User: The target is a MIP18 family-like domain-containing protein from Myxococcota.

Target sequence: MSDQPLPLKELDEVLEDLVTLLKNPDVGAELTARGVNVSLAIVGAEGLAAYVHGDKERAADDLLTVGEEIKSRLAQSGSEEKPS

Starting nanobody, numbered sequentially along the chain: QVQLVETGGGLVQPGGSLRLSCAASGFTFGLYRMGWARQVPGKGLEWVSYINPLGSTRYQDSVKGRFTISRDNAKSTVYLQMNSLKPEDTAVYYCATELFDESIGRMQYSWGQGTQVTVSS

Computed backbone of the complex, before any changes:
Amino acid sequence: MSDQPLPLKELDEVLEDLVTLLKNPDVGAELTARGVNVSLAIVGAEGLAAYVHGDKERAADDLLTVGEEIKSRLAQSGSEEKPS
Amino acid sequence: QVQLVETGGGLVQPGGSLRLSCAASGFTFGLYRMGWARQVPGKGLEWVSYINPLGSTRYQDSVKGRFTISRDNAKSTVYLQMNSLKPEDTAVYYCATELFDESIGRMQYSWGQGTQVTVSS
Repeated sequence: MSDQPLPLKELDEVLEDLVTLLKNPDVGAELTARGVNVSLAIVGAEGLAAYVHGDKERAADDLLTVGEEIKSRLAQSGSEEKPS
Repeated sequence: QVQLVETGGGLVQPGGSLRLSCAASGFTFGLYRMGWARQVPGKGLEWVSYINPLGSTRYQDSVKGRFTISRDNAKSTVYLQMNSLKPEDTAVYYCATELFDESIGRMQYSWGQGTQVTVSS
């Protein structure tokens, strides 16, 4: 259908497809079984898509949220490592 | 079947408060960014607030400090607490999210029927 090489618009579509895939219940269940935090992945992908779309405020909001959540989970690793 | 049902609107005096609720069904609520938009008479639809799956919130400048969005994933419900209401907050308020529309293969906004908020003496 498209006569053009892969433009930035197609990158936006790929990122939208990634977000859609991450929200698929079967995919989400498989990722969760592999230890992937699906909500983190979704917000990270949404933030990247926002950045590519030029929505820098939304991108910053999403990506900072992901970074803060990852740091918070690392700070909790001591309690998660305690076996009892 | 996807449903978004807004409740809690009504008539309130300036300075008053209302709490809007949006009950959602038909999708995995906790994975979705949820938001509120409003249709102000004589103007287009404008966003008000959103909350992402990790609980981070954002607000339109005109409502910051007065409105609070929150979610309860266990109840598949998003809320908008509206304090210090002003006449310019008069609008139909819609709960919204982006859902995959299989008929066109793309994400599209879904929203409910809306709930009227009227701030008037």

All structures and effects on binding here are computed predictions, not measurements.

What does L31Y+R33A+F100V do to the nanobody?

Model: The calculation has no real preference between this variant and the parent. In CDR1, Y31 keeps leucine's contacts with target V38 and I42 and also reaches K23, while A33 gives up arginine's salt bridges to target E46 and D62. V100 in CDR3 still rests on target T20, and the binder's G30 backbone gains a hydrogen bond to target S39. Gains and losses may cancel. The starting design remains the parent.

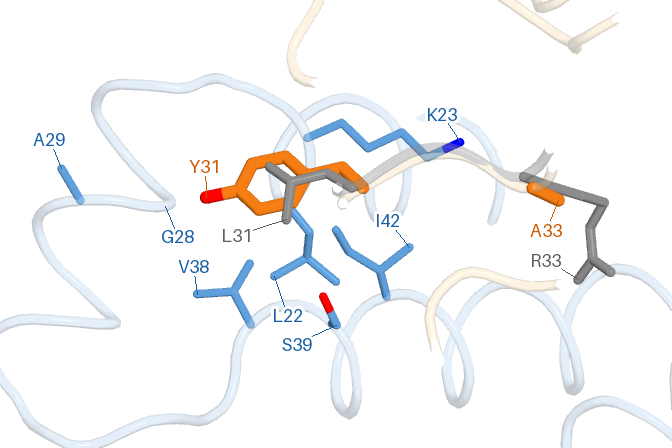
L31Y and R33A near target K23, V38, S39 and I42, with old side chains gray, new ones orange and target residues blue. Each close-up shows one of several predicted models, with close polar atoms joined by dashes; the discussion ignores those that don't recur across predictions.

User: What about Y32R+R58N+M107Y?

Model: It is strongly disfavored, and the model cannot place it reliably. In the parent, Y32 lies against target K23, the binder's R58 pairs with target D61, and M107 contacts target E16. An arginine beside K23 could be repelled, and asparagine cannot form a salt bridge, but the effects cannot be separated.

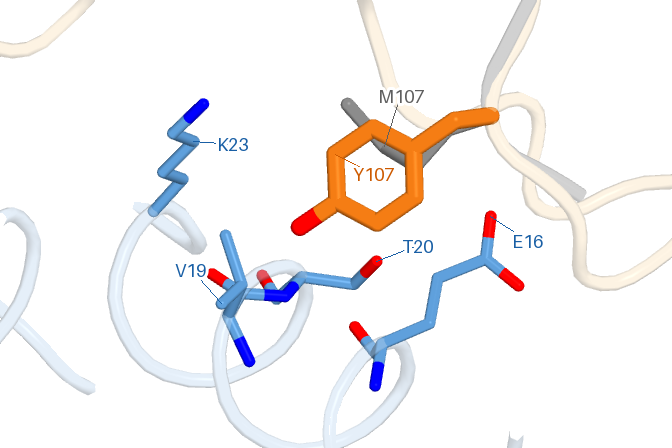
M107Y, laid onto the parent's pose, with target E16, V19, T20 and K23.

User: And Y32Q+L54W?

Model: The calculation disfavors this pair heavily and finds no dependable binding mode. The parent's L54, in CDR2, nestles among target S39, L40, V43, T65 and V66. Tryptophan may be too bulky for that largely nonpolar patch, and Q32 also removes the ring lying against target K23.

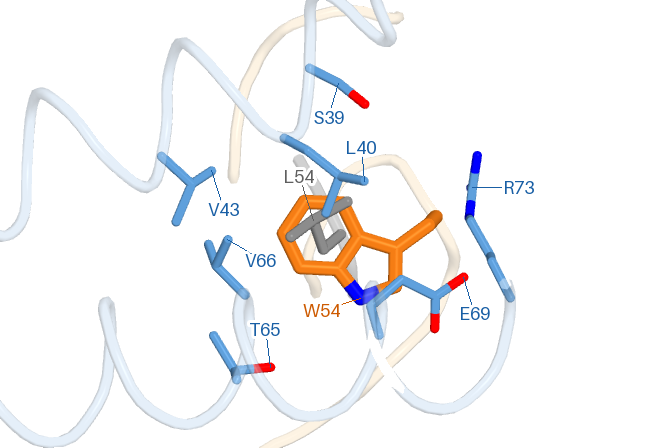
L54W with target S39, L40, V43, T65 and V66.

User: How does N52R+P53E fare?

Model: It is strongly disfavored, with an uncertain placement. Both original CDR2 residues sit against target V43. Long, charged side chains plausibly suit that nonpolar surface poorly, and losing proline may loosen the loop.

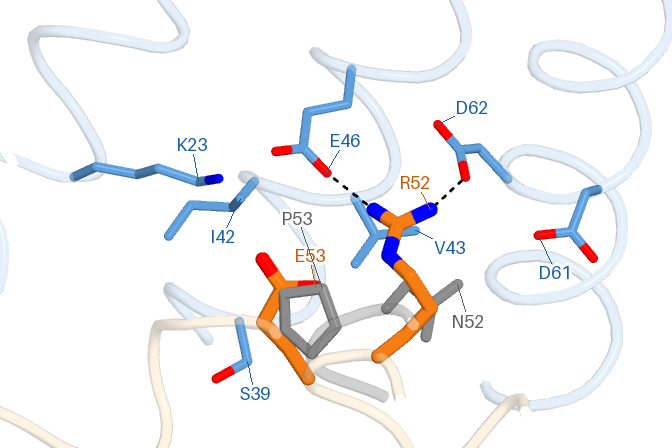
N52R and P53E with target I42, V43, E46 and D62.

User: What if the pair is N52R+S56H?

Model: This is disfavored too, though less severely, and its position is again unresolved. It replaces the asparagine beside target V43 and the serine that hydrogen-bonds to target T65. Crowding by the larger side chains is a possible cause.

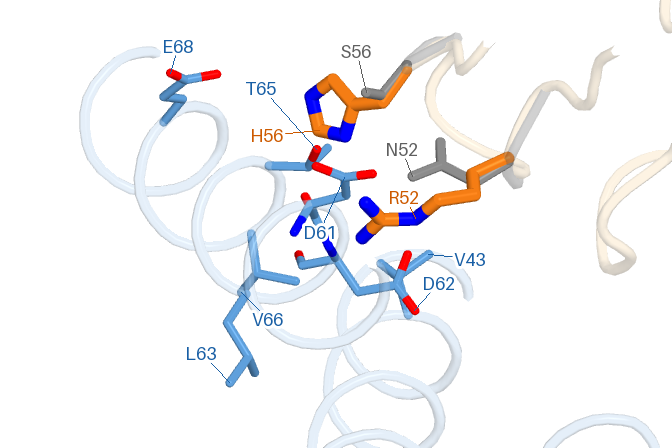
N52R and S56H, laid onto the parent's pose, with target V43, D61, D62 and T65.

User: What happens with G30Q+L31Y?

Model: The calculation favors it, and it becomes the parent. Q30 only grazes target S39, as glycine did. Y31 covers target V38 and I42 and extends to K23, whose long aliphatic stem can support an aromatic ring. That added contact is a plausible source of the gain, this time with the binder's R33 intact, although Q30 may contribute.

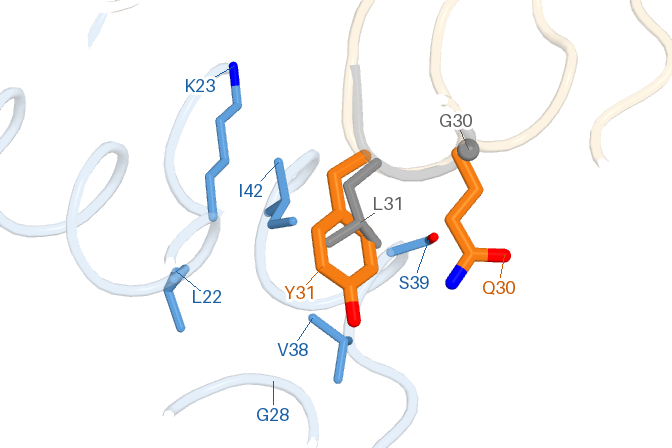
G30Q and L31Y with target K23, V38, S39 and I42.

User: On that parent, what does S56A+E102Q do?

Model: The predicted binding is essentially unchanged, so the parent stays. A56 still touches target T65 but cannot hydrogen-bond to it. Position 102 in CDR3 has no consistent partner as either residue, and the binder's F100 loses contact with target T20. The serine's hydrogen bond appears dispensable.

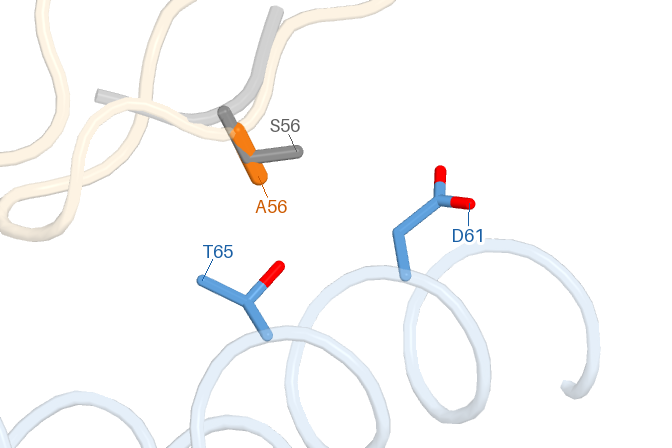
S56A with target D61 and T65.

User: And T28I+S56A?

Model: It is neither favored nor disfavored. In CDR1, I28 settles against target P25, which threonine only brushed, while A56 again drops the hydrogen bond to target T65. The added nonpolar contact brings no net gain here, and neither mutation is kept.

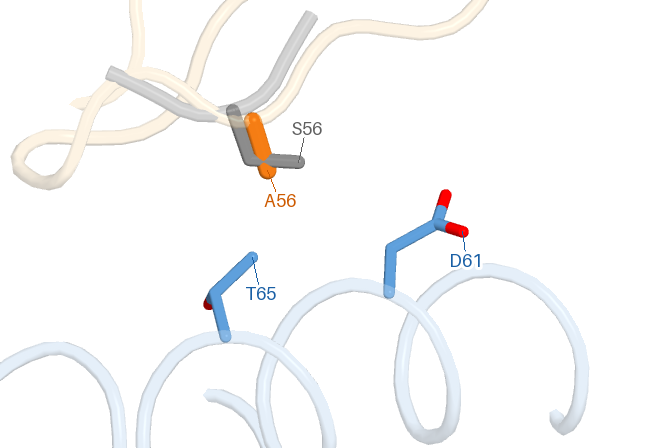
S56A with target D61 and T65.

User: How about Y32E+S56M?

Model: The calculation disfavors it. E32 stays against target K23 and adds a salt bridge, while M56 touches target D61 and T65 without serine's hydrogen bond. An exposed salt bridge may be a poor trade for tyrosine's broad ring. Since alanine is tolerated at 56, any cost there more likely comes from methionine's bulk than from the missing bond.

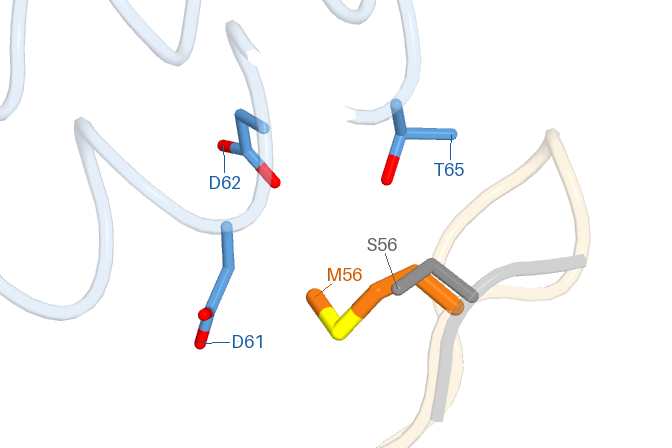
S56M with target D61, D62 and T65.

User: What comes of Y31L+Y32I+L54T?

Model: This variant is strongly disfavored, and no reliable complex emerges. It removes both CDR1 rings from target K23 and puts a shorter, more polar residue into the patch around target L40, V43 and V66. Lost nonpolar contact in both loops could explain the result.

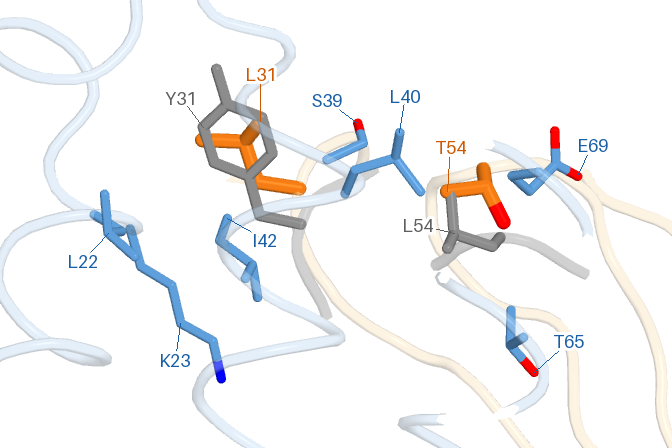
Y31L and L54T with target K23, S39, L40, I42 and T65.

User: And Y31H+L54T+R58K?

Model: Again the calculation is heavily against it and cannot settle on a placement. Histidine offers less surface than tyrosine to target K23, V38 and I42, and lysine may not reproduce the salt bridges from the binder's R58 to target E57 and D61. L54T recurs from the previous variant, making it a suspect, though it is never tested alone.

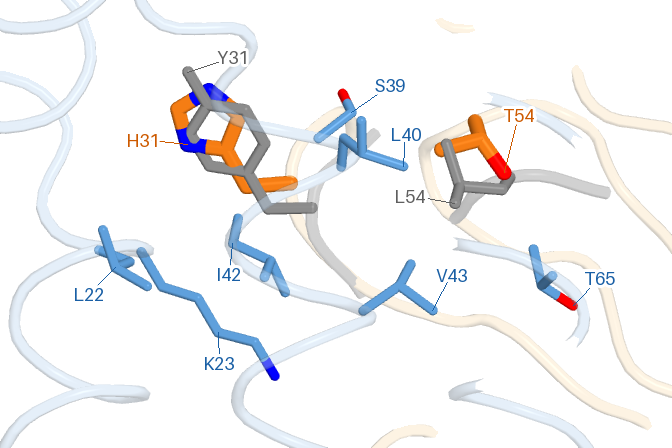
Y31H and L54T with target K23, L40, I42, V43 and T65.

User: What does Y32W+R33H give?

Model: It is disfavored by a wide margin, with no trustworthy pose. Tryptophan enlarges the ring at target K23, and histidine, shorter and mostly neutral, is unlikely to bridge target E46 and D62 as arginine does. The earlier R33A variant held level, so losing those bridges may not be the whole explanation.

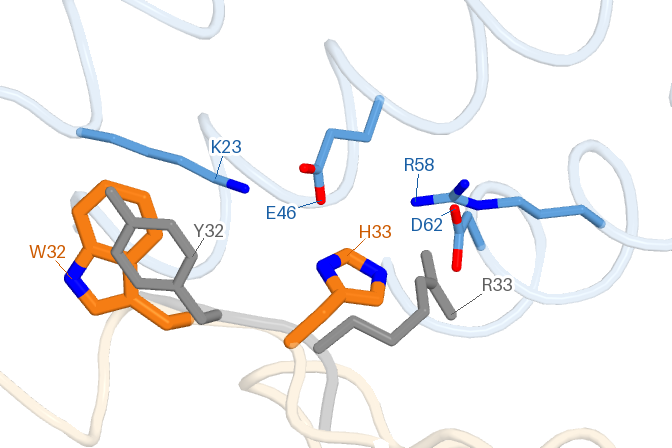
Y32W and R33H with target K23, E46, R58 and D62.

User: What about T28P+F100L?

Model: The pair is disfavored. P28 only skims target K23 and P25, and L100 keeps little of phenylalanine's contact with target T20. That looser fit may matter, or proline may constrain CDR1 awkwardly. Smaller size alone seems an unlikely cause at 100, since valine maintained the contact earlier.

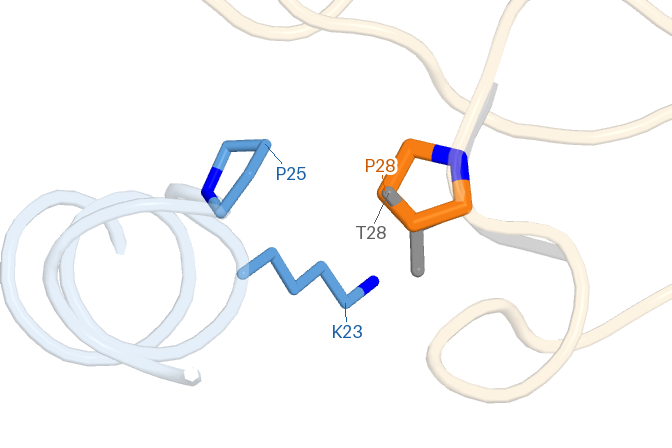
T28P with target K23 and P25.

User: How does R33N+Y50L compare?

Model: The calculation strongly disfavors it and leaves its position uncertain. N33 lacks the charge to pair with target E46 and D62. In CDR2, Y50 only brushed target R58 and D61, and leucine offers nothing to complement either charge. Either mutation could be responsible.

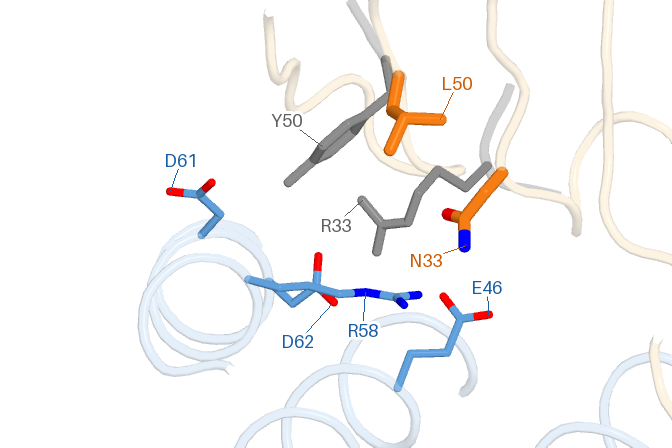
R33N and Y50L with target E46, R58, D61 and D62.

User: And Y50E+E102Q?

Model: This one is strongly favored and becomes the parent. E50 replaces a glancing contact with a salt bridge to target R58. The binder's own R58 now also lies against that arginine, and the glutamate may ease the repulsion among the positive charges gathered there, including the binder's R33. Q102 has no consistent partner, and E102Q brought no gain alongside S56A, so Y50E is the likelier driver.

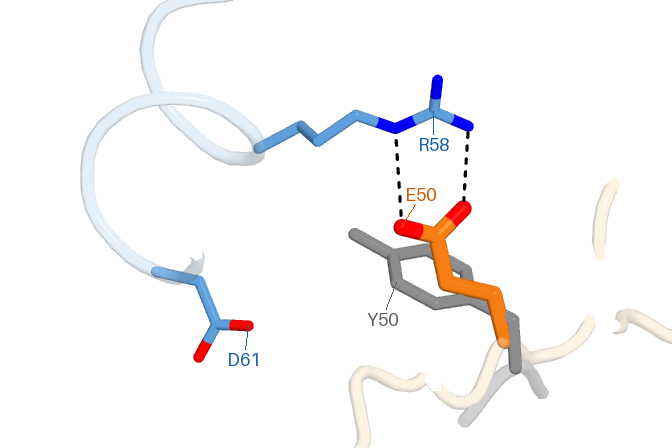
Y50E with target R58 and D61.

User: From there, what does E50R+G55P do?

Model: It is strongly disfavored. R50 pairs with target D61 instead of R58. The binder's R33 also switches to D61, abandoning target E46 and D62, and its N52 loses a hydrogen bond to D62. New links from binder P53 to target S39 and binder E98 to target R58 evidently do not compensate. The charge reversal probably upsets this network, although P55, with no lasting target contact, could also distort CDR2.

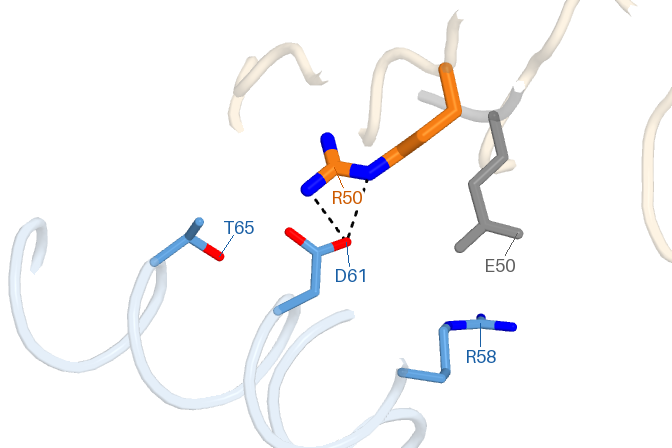
E50R with target R58, D61 and T65.

User: What about T28I+T57A+F100V?

Model: The calculation favors this variant, making it the parent. I28 rests on target P25, V100 contacts target K23 as well as T20, and A57 in CDR2 only grazes target D61, as threonine did. The binder's Q30 backbone gains a hydrogen bond to target S39, while its M107 lets go of target E16. A snugger fit around K23 and P25 may explain the gain, but T28I and F100V each appeared in a neutral variant, so no single mutation earns the credit.

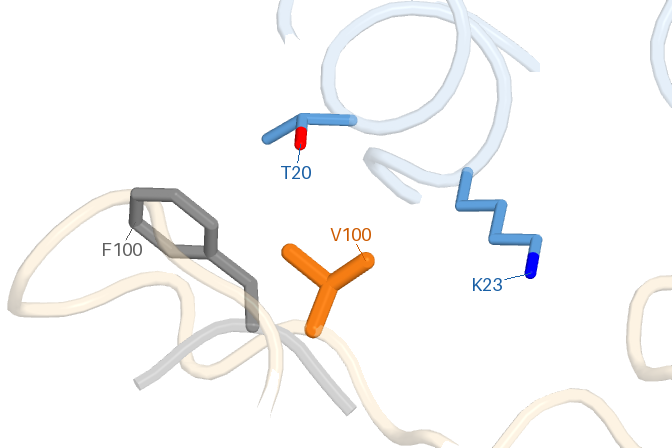
F100V with target T20 and K23.

User: And Q30S+R33S?

Model: It is disfavored, so the parent stays. S30 preserves the hydrogen bond to target S39, which uses the backbone. S33 hardly reaches target E46, and arginine's salt bridges to E46 and D62 are gone. The binder's S56 also loses a hydrogen bond to target D61, and its R58 separates from target E57. The weakened charge network is the likelier cause.

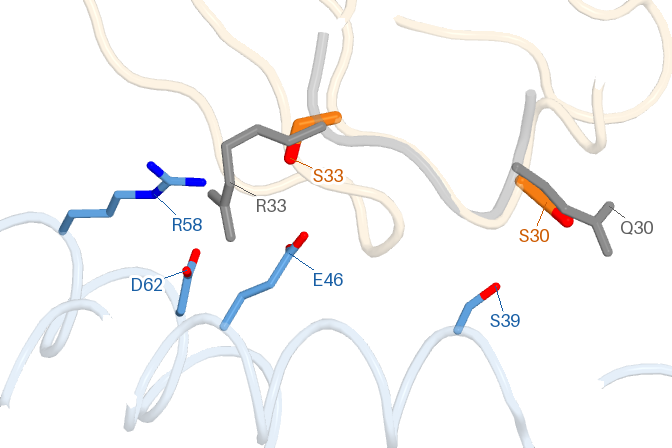
Q30S and R33S with target S39, E46, R58 and D62.

User: Which design comes out best overall?

Model: The one carrying T28I+G30Q+Y31 is best described by its full set of changes from the start: T28I+G30Q+L31Y+Y50E+T57A+F100V+E102Q. The calculation strongly favors it over the starting nanobody and predicts its interface with confidence.

Final sequence: QVQLVETGGGLVQPGGSLRLSCAASGFIFQYYRMGWARQVPGKGLEWVSEINPLGSARYQDSVKGRFTISRDNAKSTVYLQMNSLKPEDTAVYYCATELVDQSIGRMQYSWGQGTQVTVSS

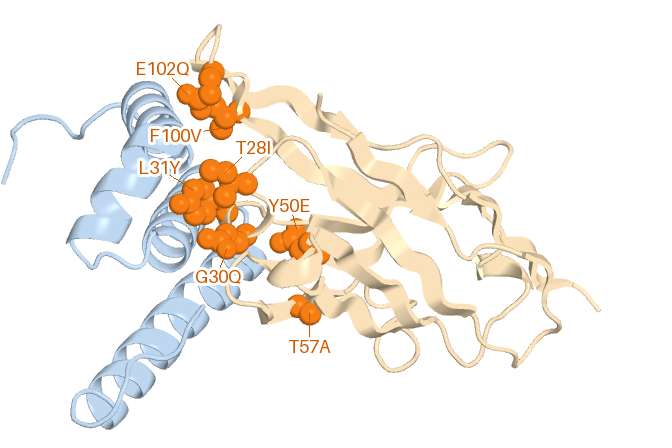
The final complex, with the target pale blue, the binder pale orange and side chains that differ from the start as orange spheres.

User: What does this target want from a binder?

Model: The predictions favor close nonpolar contact on its helices, next to a well-matched set of charges. On the binder, that means L54 in the patch formed by target L40, V43, T65 and V66, with compact N52 and P53 against V43. Y31 covers target V38 and I42 and shares K23 with Y32. At the edges, I28 meets target P25, V100 meets T20 and K23, and in the final model Q102 hydrogen-bonds to N24.

In the charged region, the predictions favor an acid at binder position 50 facing target R58, the likely source of the largest gain. They also favor keeping binder R33 for target E46 and D62, although one variant tolerates its loss, and binder R58 near target E57 and D61. Position 56 appears to suit a small residue, serine or alanine.

The changes to avoid are those found in disfavored variants: replacing Y32 or L54, long charged residues at 52 and 53, bulk at 56, arginine at 50, and proline at 28 or 55. All of these occur alongside other mutations, so their individual costs remain inferences.